The target is a bacterial acyl carrier protein, a small protein that carries growing acyl chains between biosynthetic enzymes. Its binding site is a largely helical surface with a hydrophobic centre and acidic edges.

Target sequence: MQDFPIEELYRIMSEVFMQYDFAFRPDMGAKDVPGWDSLNHSVLMMDIGNATGVDLSPEETAKLPSIGALHALILERMAQLG

Starting binder, a nanobody (VHH): EVQLVESGGGLVQPGGSLRLSCAASGRTDSIYFNGWFRQAPGKGRELVASIRADGGRTYYPDSVEGRFTISRDNAKRMVYLQMNSLRAEDTAVYYCAAAVRRGSGSPSSYWGQGTQVTVSS

Predicted complex (target, then binder):
């Protein structure tokens, strides 16, 4: 039913962080992306929720090591909405 | 430039209520997201409520959901946190935060100075 490729996560991230020419990669963490502070991390979680219906805790997801890990969690939670 | 000033903190008994206020001044028309964070002694700063300015969507972690309510009054440039059924574990300094986007450049984050909330019997 719902498909959420990592490129859709990149699009959301580009809007949240205003990084429109940034080459996101799955191995990147928050320190690798300009503008990814604790407040904007909360914005990102809210915007992911808007796009996918998945409720993500900013505190829990702040511990994830990479964008790839975040994407995997999103897919796991979307499958649970099923 | 945005300036945020919190008020409404204080001492309250368990089960009690407090309402925190956050007054925003300066160029507030570009605020697109508000949050309330808290920091207890020896702990990191954690989000307890957030609200998106354009659609009014809110978020609360499980630890406060059903007890805390964030709201905005755009005409007064105020953000509020209603805290009900307070517990000892809610004792912390509470910070108001705003995420600001301008037409070019990276988004900016602004923080208030904090207001102390103490829940004690």

Numbering is sequential along each chain, and all mutations are in the binder. Initially, binder Phe33 in CDR1 covers target Leu39, Ser42, Val43 and Met46, while CDR2 arginines pair with target Asp47 and Asp55. All structures and binding outcomes here are computed predictions, not measurements.

## Round 1

The binder is altered by Arg57Leu, Ala99Met, Ser106Glu and Ser109Gln, and its predicted grip is greatly loosened. In the starting design, binder Arg57 forms a salt bridge with target Asp55 and a hydrogen bond with target Asn50, neither of which a leucine side chain can make. The variant cannot be placed reliably, so this explanation is only an inference.

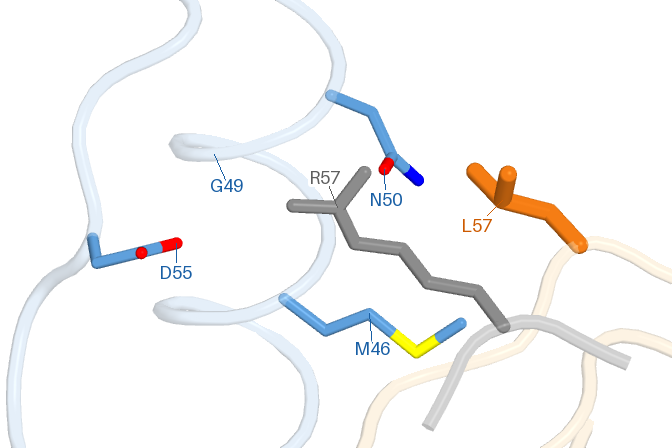
Arg57Leu near target Met46, Asn50 and Asp55, with the old side chain gray, the new one orange and target residues blue. In every panel, a dashed line is a polar contact in that particular model; some don't hold up in repeat predictions, and the text doesn't count them.

## Round 2

The predicted verdict on Phe33Val, Gly105Asp, Pro107Ser and Ser109Leu is greatly reduced binding. No dependable complex emerges. Valine may cover the hydrophobic centre less fully than binder Phe33, and serine may poorly replace binder Pro107 against target Phe17 and Met18.

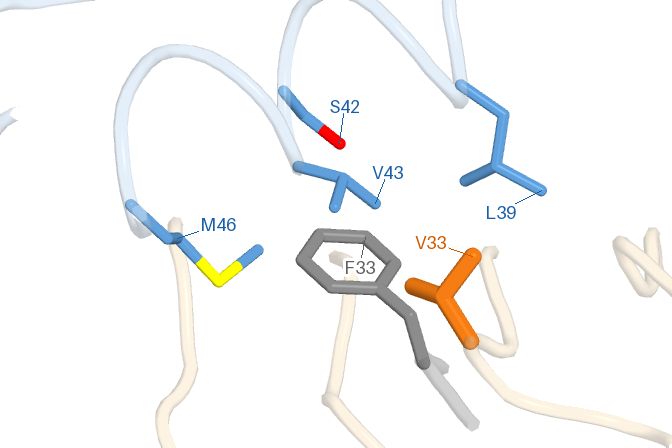
Phe33Val beside target Leu39, Ser42, Val43 and Met46.

## Round 3

For the modelled complex, the combination of Ala99Leu, Arg101Asp, Arg102Lys and Ser109Leu is strongly affinity-reducing. Binder Arg101 originally hydrogen-bonds to the backbone of target Glu15, so aspartate may face repulsion there. Leucine also lacks the hydroxyl of binder Ser109, which bonds to target Asp37. The new contacts are unresolved.

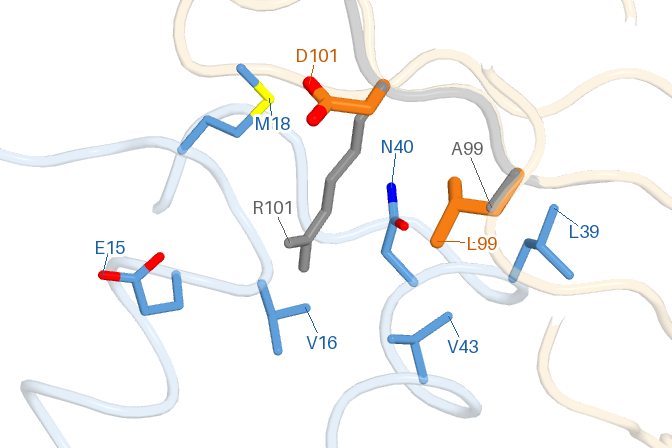
Arg101Asp and Ala99Leu, laid onto the earlier pose, near target Glu15, Met18, Leu39 and Val43.

## Round 4

The main point about Tyr32Val with Arg57Tyr is that it weakens the predicted interaction. Binder Tyr32 rests against target Val43, whereas valine finds no lasting partner. Binder Tyr57 still meets target Met46 but trades the salt bridge with target Asp55 for a hydrogen bond. A new bridge from binder Arg101 to target Asp47 apparently does not compensate, and the starting design remains the current lead.

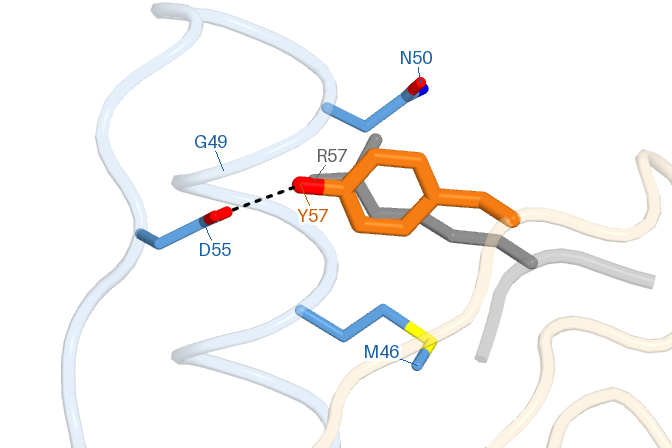
Arg57Tyr beside target Met46, Asn50 and Asp55.

## Round 5

Binding after Ala53Val, Gly55Asp, Ser106Phe and Ser109Lys is predicted to improve, and this variant becomes the current lead. Binder Ser109 contacts target Asp37 and Leu39; the longer lysine lies along target Leu39, Asn40 and Val43, hydrogen-bonding to Asn40 and the Val16 backbone. The other new residues make no persistent contact, so Lys109 is the likeliest contributor, although it is not tested alone.

The binder also shifts, bringing its framework Phe37 and Arg45 to target Ser38 and separating its Glu46 from the like-charged target Glu59. Binder Arg52 loses its bridge to target Asp47, and binder Arg57 its bond to target Asn50.

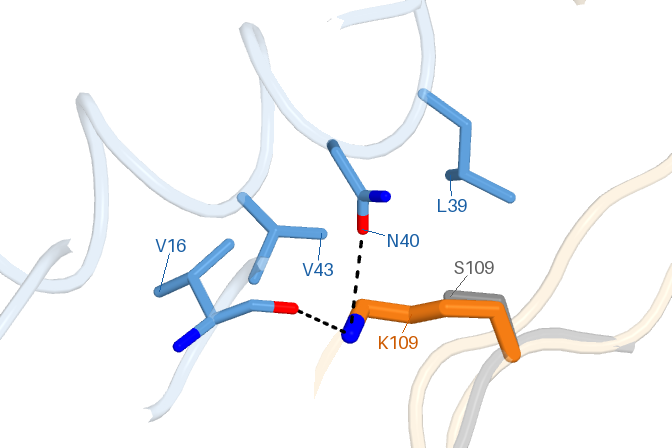
Ser109Lys, with the old binder laid onto the new pose, near target Val16, Leu39, Asn40 and Val43.

## Round 6

Against the current lead, the Tyr32Gly, Arg52Leu, Ala99Phe and Arg102Trp variant is predicted to bind far more weakly. Its placement is uncertain, but it removes the groups through which binder Tyr32 and Arg52 hydrogen-bond to target Asp47 and Asn50. Phenylalanine may also be too bulky where binder Ala99 meets target Val43.

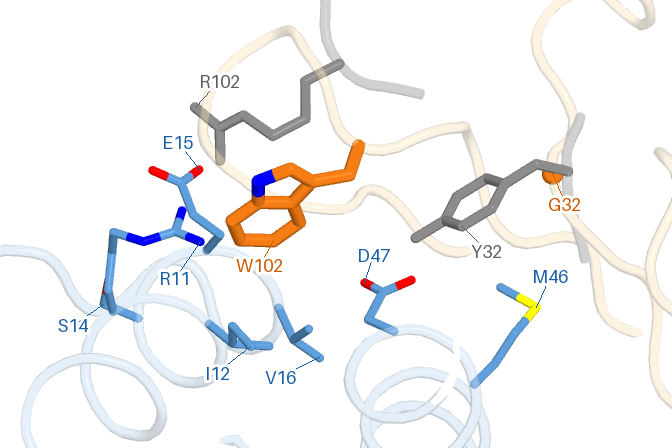
Arg102Trp and Tyr32Gly, laid onto the earlier pose, near target Glu15, Val16, Met46 and Asp47.

## Round 7

The binder receives Phe33Tyr, Arg102Phe, Ser108Gly and Tyr110Phe, and its modelled grip is loosened. Binder Tyr33 keeps the phenylalanine's contacts and adds a hydrogen bond to target Ser42, while binder Phe102 reaches target Tyr20. The other two positions stay marginal. These contacts do not explain the decline, though burying a hydroxyl among hydrophobic residues may carry a cost.

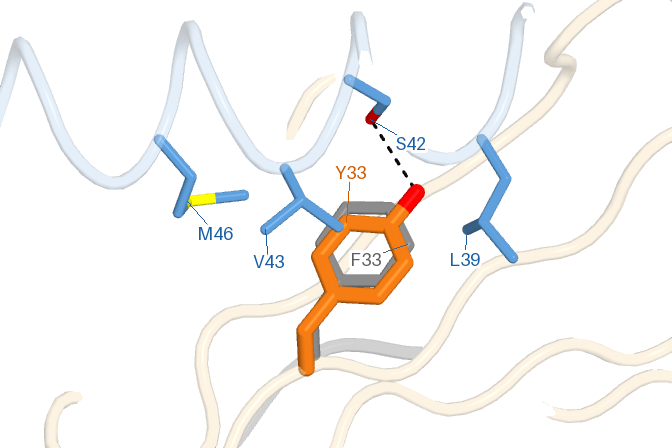
Phe33Tyr beside target Leu39, Ser42, Val43 and Met46.

## Round 8

The computed verdict on Tyr32Lys and Arg57His is sharply reduced binding. No trustworthy arrangement is found. Lysine lacks the ring that binder Tyr32 sets against target Val43 and Met46, and a shorter, mostly neutral histidine is unlikely to preserve the salt bridge to target Asp55.

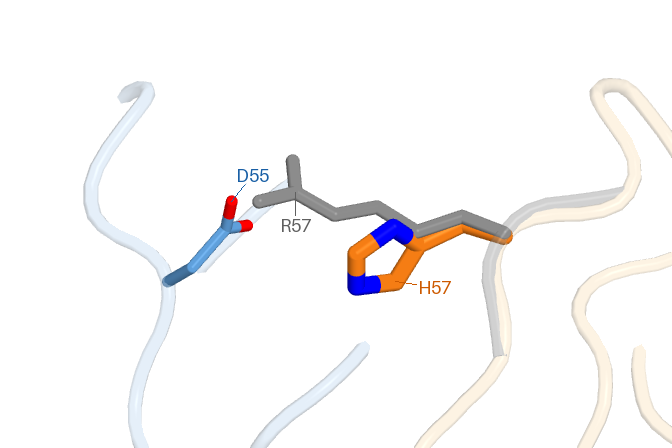
Arg57His, laid onto the earlier pose, near target Asp55.

## Round 9

In the predicted complex, Tyr59His with Ala99Val is a strongly affinity-reducing change. Histidine exchanges the tyrosine's hydrogen bond to target Ser57 for one to target Glu59, and valine touches target Leu39 as well as Val43. However, binder Leu47 leaves target Pro58 and binder Lys109 leaves target Val43, suggesting that the mutations disturb the surrounding fit.

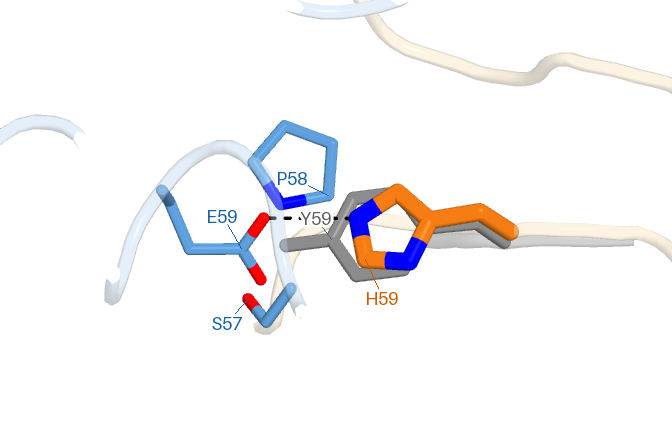
Tyr59His beside target Ser57, Pro58 and Glu59.

## Round 10

The thing to know about Tyr59Leu with Arg102Lys is that it weakens the modelled interaction. Leucine retains contact with target Pro58 but loses target Ser57. Binder Lys102 gains a salt bridge to target Glu15, where arginine only grazes target Met18. The lost aromatic surface may outweigh that gain.

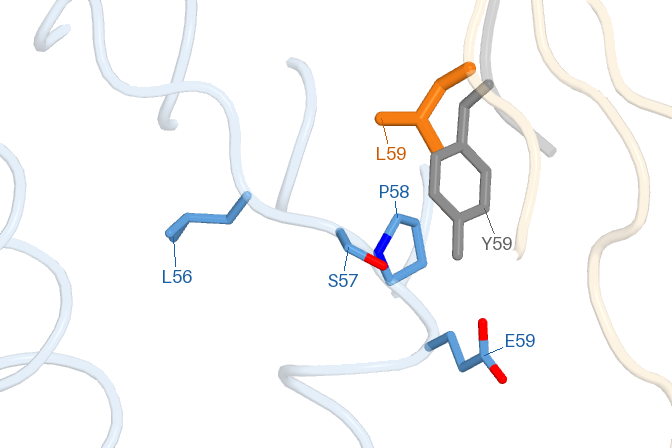
Tyr59Leu beside target Leu56, Ser57, Pro58 and Glu59.

## Round 11

Binding after Arg52His and Arg57Lys is expected to improve, and both mutations join the current lead. Histidine stays against target Met46 while giving up the arginine's hydrogen bond to target Asn50, and lysine preserves the bridge to target Asp55. No new contact explains the gain; the smaller side chains may simply fit more easily.

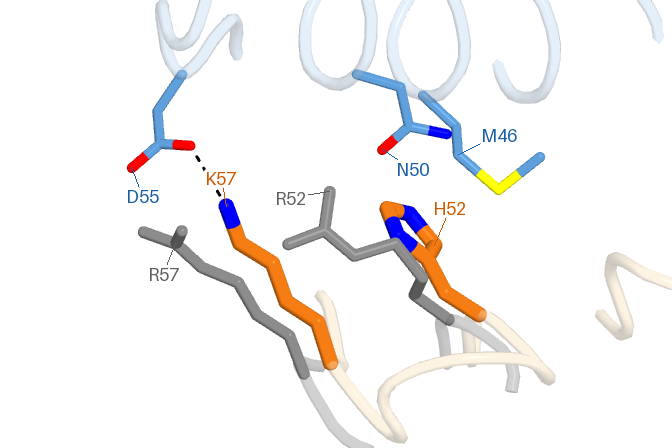
Arg52His and Arg57Lys beside target Met46, Asn50 and Asp55.

## Round 12

Compared with the current lead, Tyr32Phe with Pro107Ala gives weaker predicted binding. Phenylalanine contacts target Val43 and Met46 but cannot keep the tyrosine's hydrogen bond to target Asp47. Binder Ala107 gains a backbone hydrogen bond to target Glu15, and binder Arg101 and Phe106 also gain contacts, yet binder Ala99 and Lys109 withdraw from target Val43. Either the missing hydroxyl or the CDR3 rearrangement could be responsible.

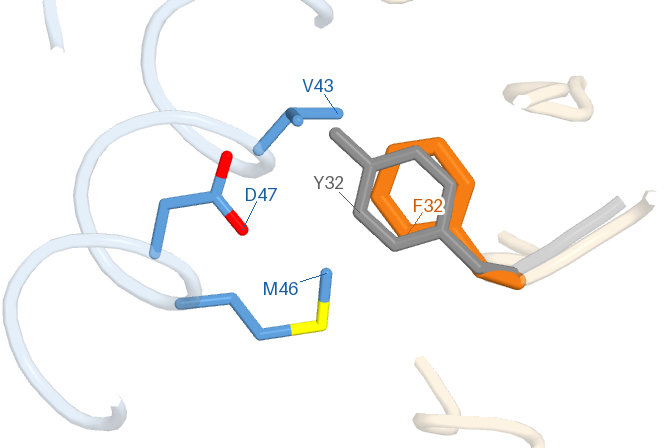
Tyr32Phe beside target Val43, Met46 and Asp47.

## Round 13

The binder is altered by Tyr59Phe and Ser108Leu, which tighten its predicted grip and are carried forward. Phenylalanine remains against target Ser57 and Pro58 without the tyrosine's hydrogen bond, suggesting that the ring matters more than the hydroxyl. Binder Leu108 has no stable partner but may reshape CDR3: binder Phe106 now meets target Glu15, and binder Pro107 meets target Val16 and Val43, while binder Lys109 gives up some packing.

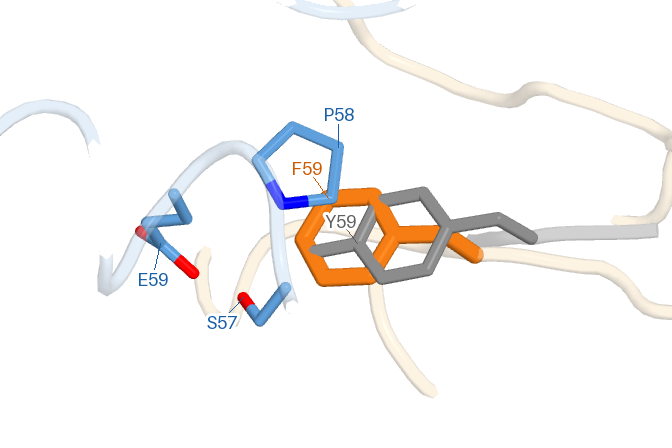
Tyr59Phe beside target Ser57, Pro58 and Glu59.

## Round 14

The predicted verdict on Tyr32His, Phe33Lys, His52Arg and Pro107Asp is much reduced binding. In the current lead, binder Phe33 covers the hydrophobic centre and binder Pro107 lies against target Glu15, Val16 and Val43. Charges at these positions would probably be costly to bury, although the variant's geometry is undetermined.

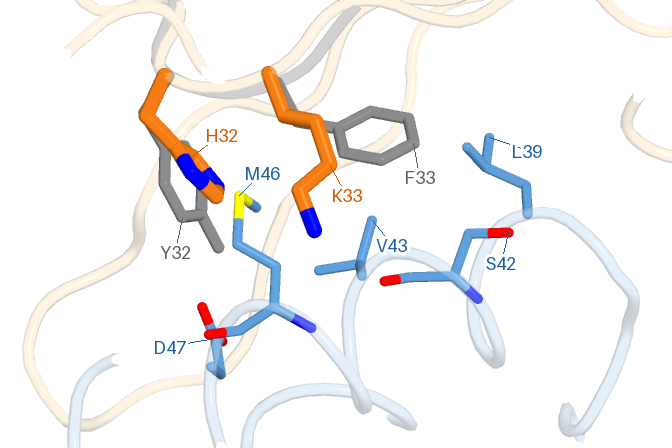
Phe33Lys and Tyr32His, laid onto the earlier pose, near target Leu39, Val43, Met46 and Asp47.

## Round 15

For the modelled complex, His52Leu with Phe106Ile is strongly affinity-reducing. Binder His52 lies against target Met46, and binder Phe106 against target Glu15 and Tyr20. Both mutations replace flat rings with branched aliphatic groups, so shape may matter more than hydrophobicity here. No reliable structure is available to separate their effects.

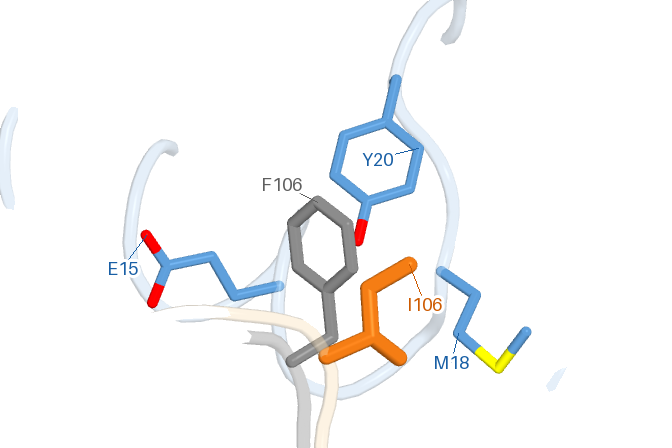
Phe106Ile beside target Glu15, Met18 and Tyr20.

## Round 16

The key point about Tyr32Lys, Phe33Met, Phe59Val and Phe106Ala is that together they greatly weaken the computed interaction. Aromatic rings disappear from all three binder loops, where they cover target residues including Met46, Pro58 and Tyr20. That loss plausibly explains why no well-defined complex appears.

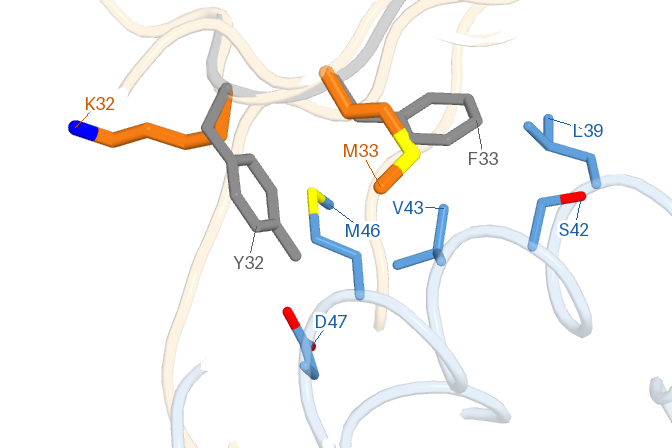
Phe33Met and Tyr32Lys, laid onto the earlier pose, near target Leu39, Val43, Met46 and Asp47.

## Round 17

Binding after Tyr32Thr, Phe33Leu, Phe59Tyr and Phe106Ile is predicted to fall steeply. The new contacts cannot be assigned. Earlier leads accommodate binder Tyr59, so the lost rings are likelier causes: threonine probably cannot reach target Asp47, and leucine offers less surface to target Leu39 and Met46.

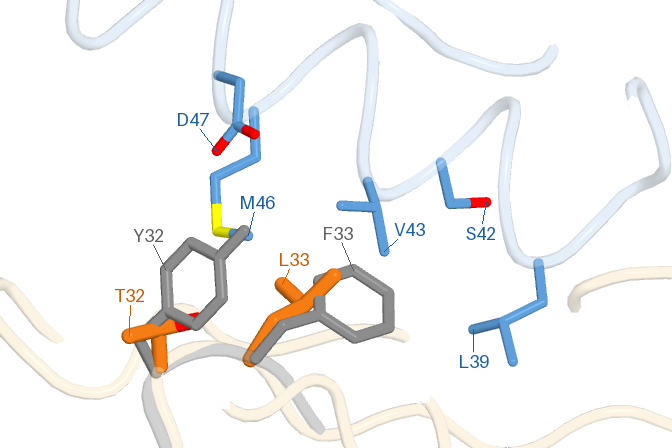
Phe33Leu and Tyr32Thr, laid onto the earlier pose, near target Leu39, Val43, Met46 and Asp47.

## Round 18

Relative to the current lead, Phe59Leu, Ala97Val, Arg101Phe and Pro107Glu give far weaker predicted binding. Binder Arg101 bridges target Glu15 and Asp47, so removing its charge while adding glutamate near target Glu15 probably turns attraction into repulsion. Valine may also crowd target Leu39, but the modelled orientation is too uncertain to confirm either idea.

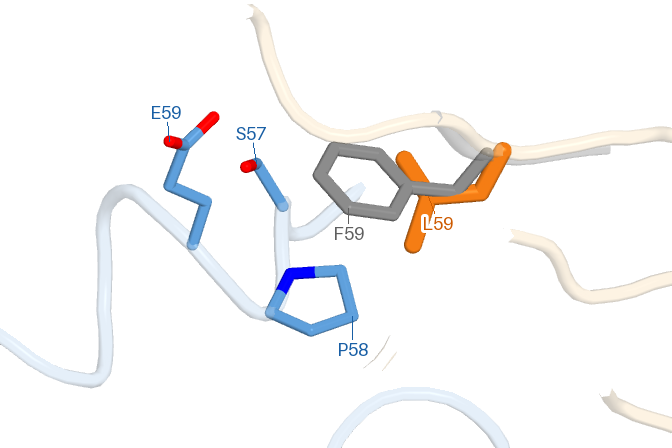
Phe59Leu, laid onto the earlier pose, near target Ser57, Pro58 and Glu59.

## Round 19

The binder takes on Phe33Thr, His52Arg, Lys57Arg and Phe59Tyr, and its predicted grip is greatly loosened. Three mutations restore residues present in earlier leads, while threonine removes the ring spanning target Leu39, Ser42, Val43 and Met46. That removal is the likeliest reason, though not an isolated one, that no credible binding mode is found.

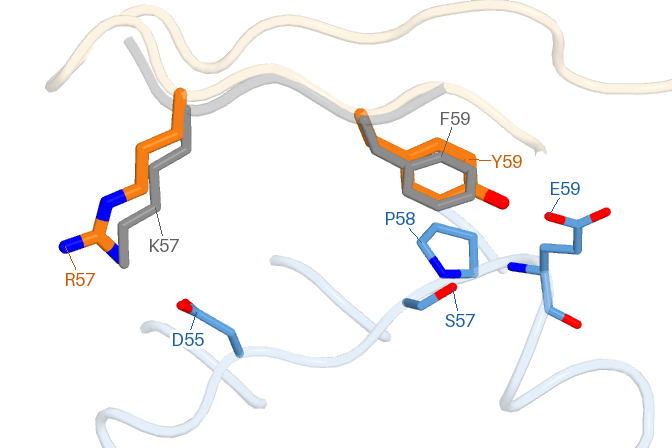
Phe59Tyr and Lys57Arg, laid onto the earlier pose, near target Asp55, Ser57, Pro58 and Glu59.

## The resulting design

The best design is that of round 13, which is predicted to bind far better than the start through a confidently modelled interface. It carries Arg52His, Ala53Val, Gly55Asp, Arg57Lys, Tyr59Phe, Ser106Phe, Ser108Leu and Ser109Lys.

Final sequence: EVQLVESGGGLVQPGGSLRLSCAASGRTDSIYFNGWFRQAPGKGRELVASIHVDDGKTFYPDSVEGRFTISRDNAKRMVYLQMNSLRAEDTAVYYCAAAVRRGSGFPLKYWGQGTQVTVSS

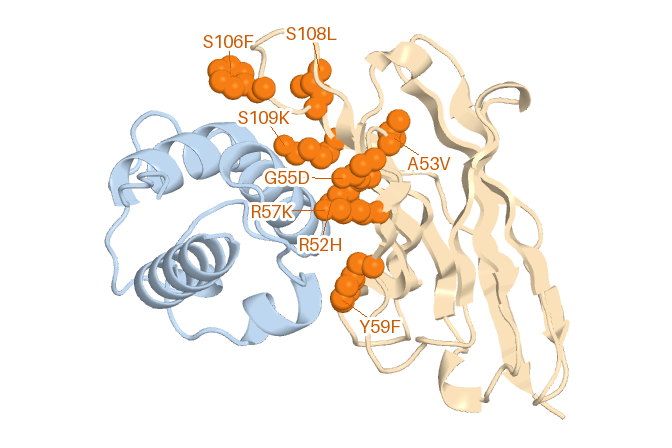
The whole final complex, with the target pale blue, the binder pale orange and side chains that differ from the start as orange spheres.

Because mutations are always tested in groups, preferences at single positions are inferences. At the hydrophobic centre, the predictions favor binder Phe33 over target Leu39, Val43 and Met46, flanked by binder His52 and by binder Tyr32, whose hydroxyl can bond to target Asp47. They favor small alanines at binder positions 97 and 99, with framework Phe37 and Trp111 helping to enclose target Leu39.

At the edges, they favor positive charge at binder Lys57 for target Asp55, and at binder Arg101 for target Glu15 and Asp47. Binder Lys109 supplies a long hydrogen-bond donor for target Asn40 and the Val16 backbone. Rings suit the remaining surfaces: binder Phe59 on target Pro58, binder Phe106 on target Tyr20, and binder Pro107 on target Val16 and Val43.

The predictions disfavor shrinking or charging the central aromatics, enlarging the alanines, removing the positive charges at binder positions 57 and 101, and placing acidic residues near target Glu15. An added hydrogen bond or salt bridge does not by itself secure better predicted binding.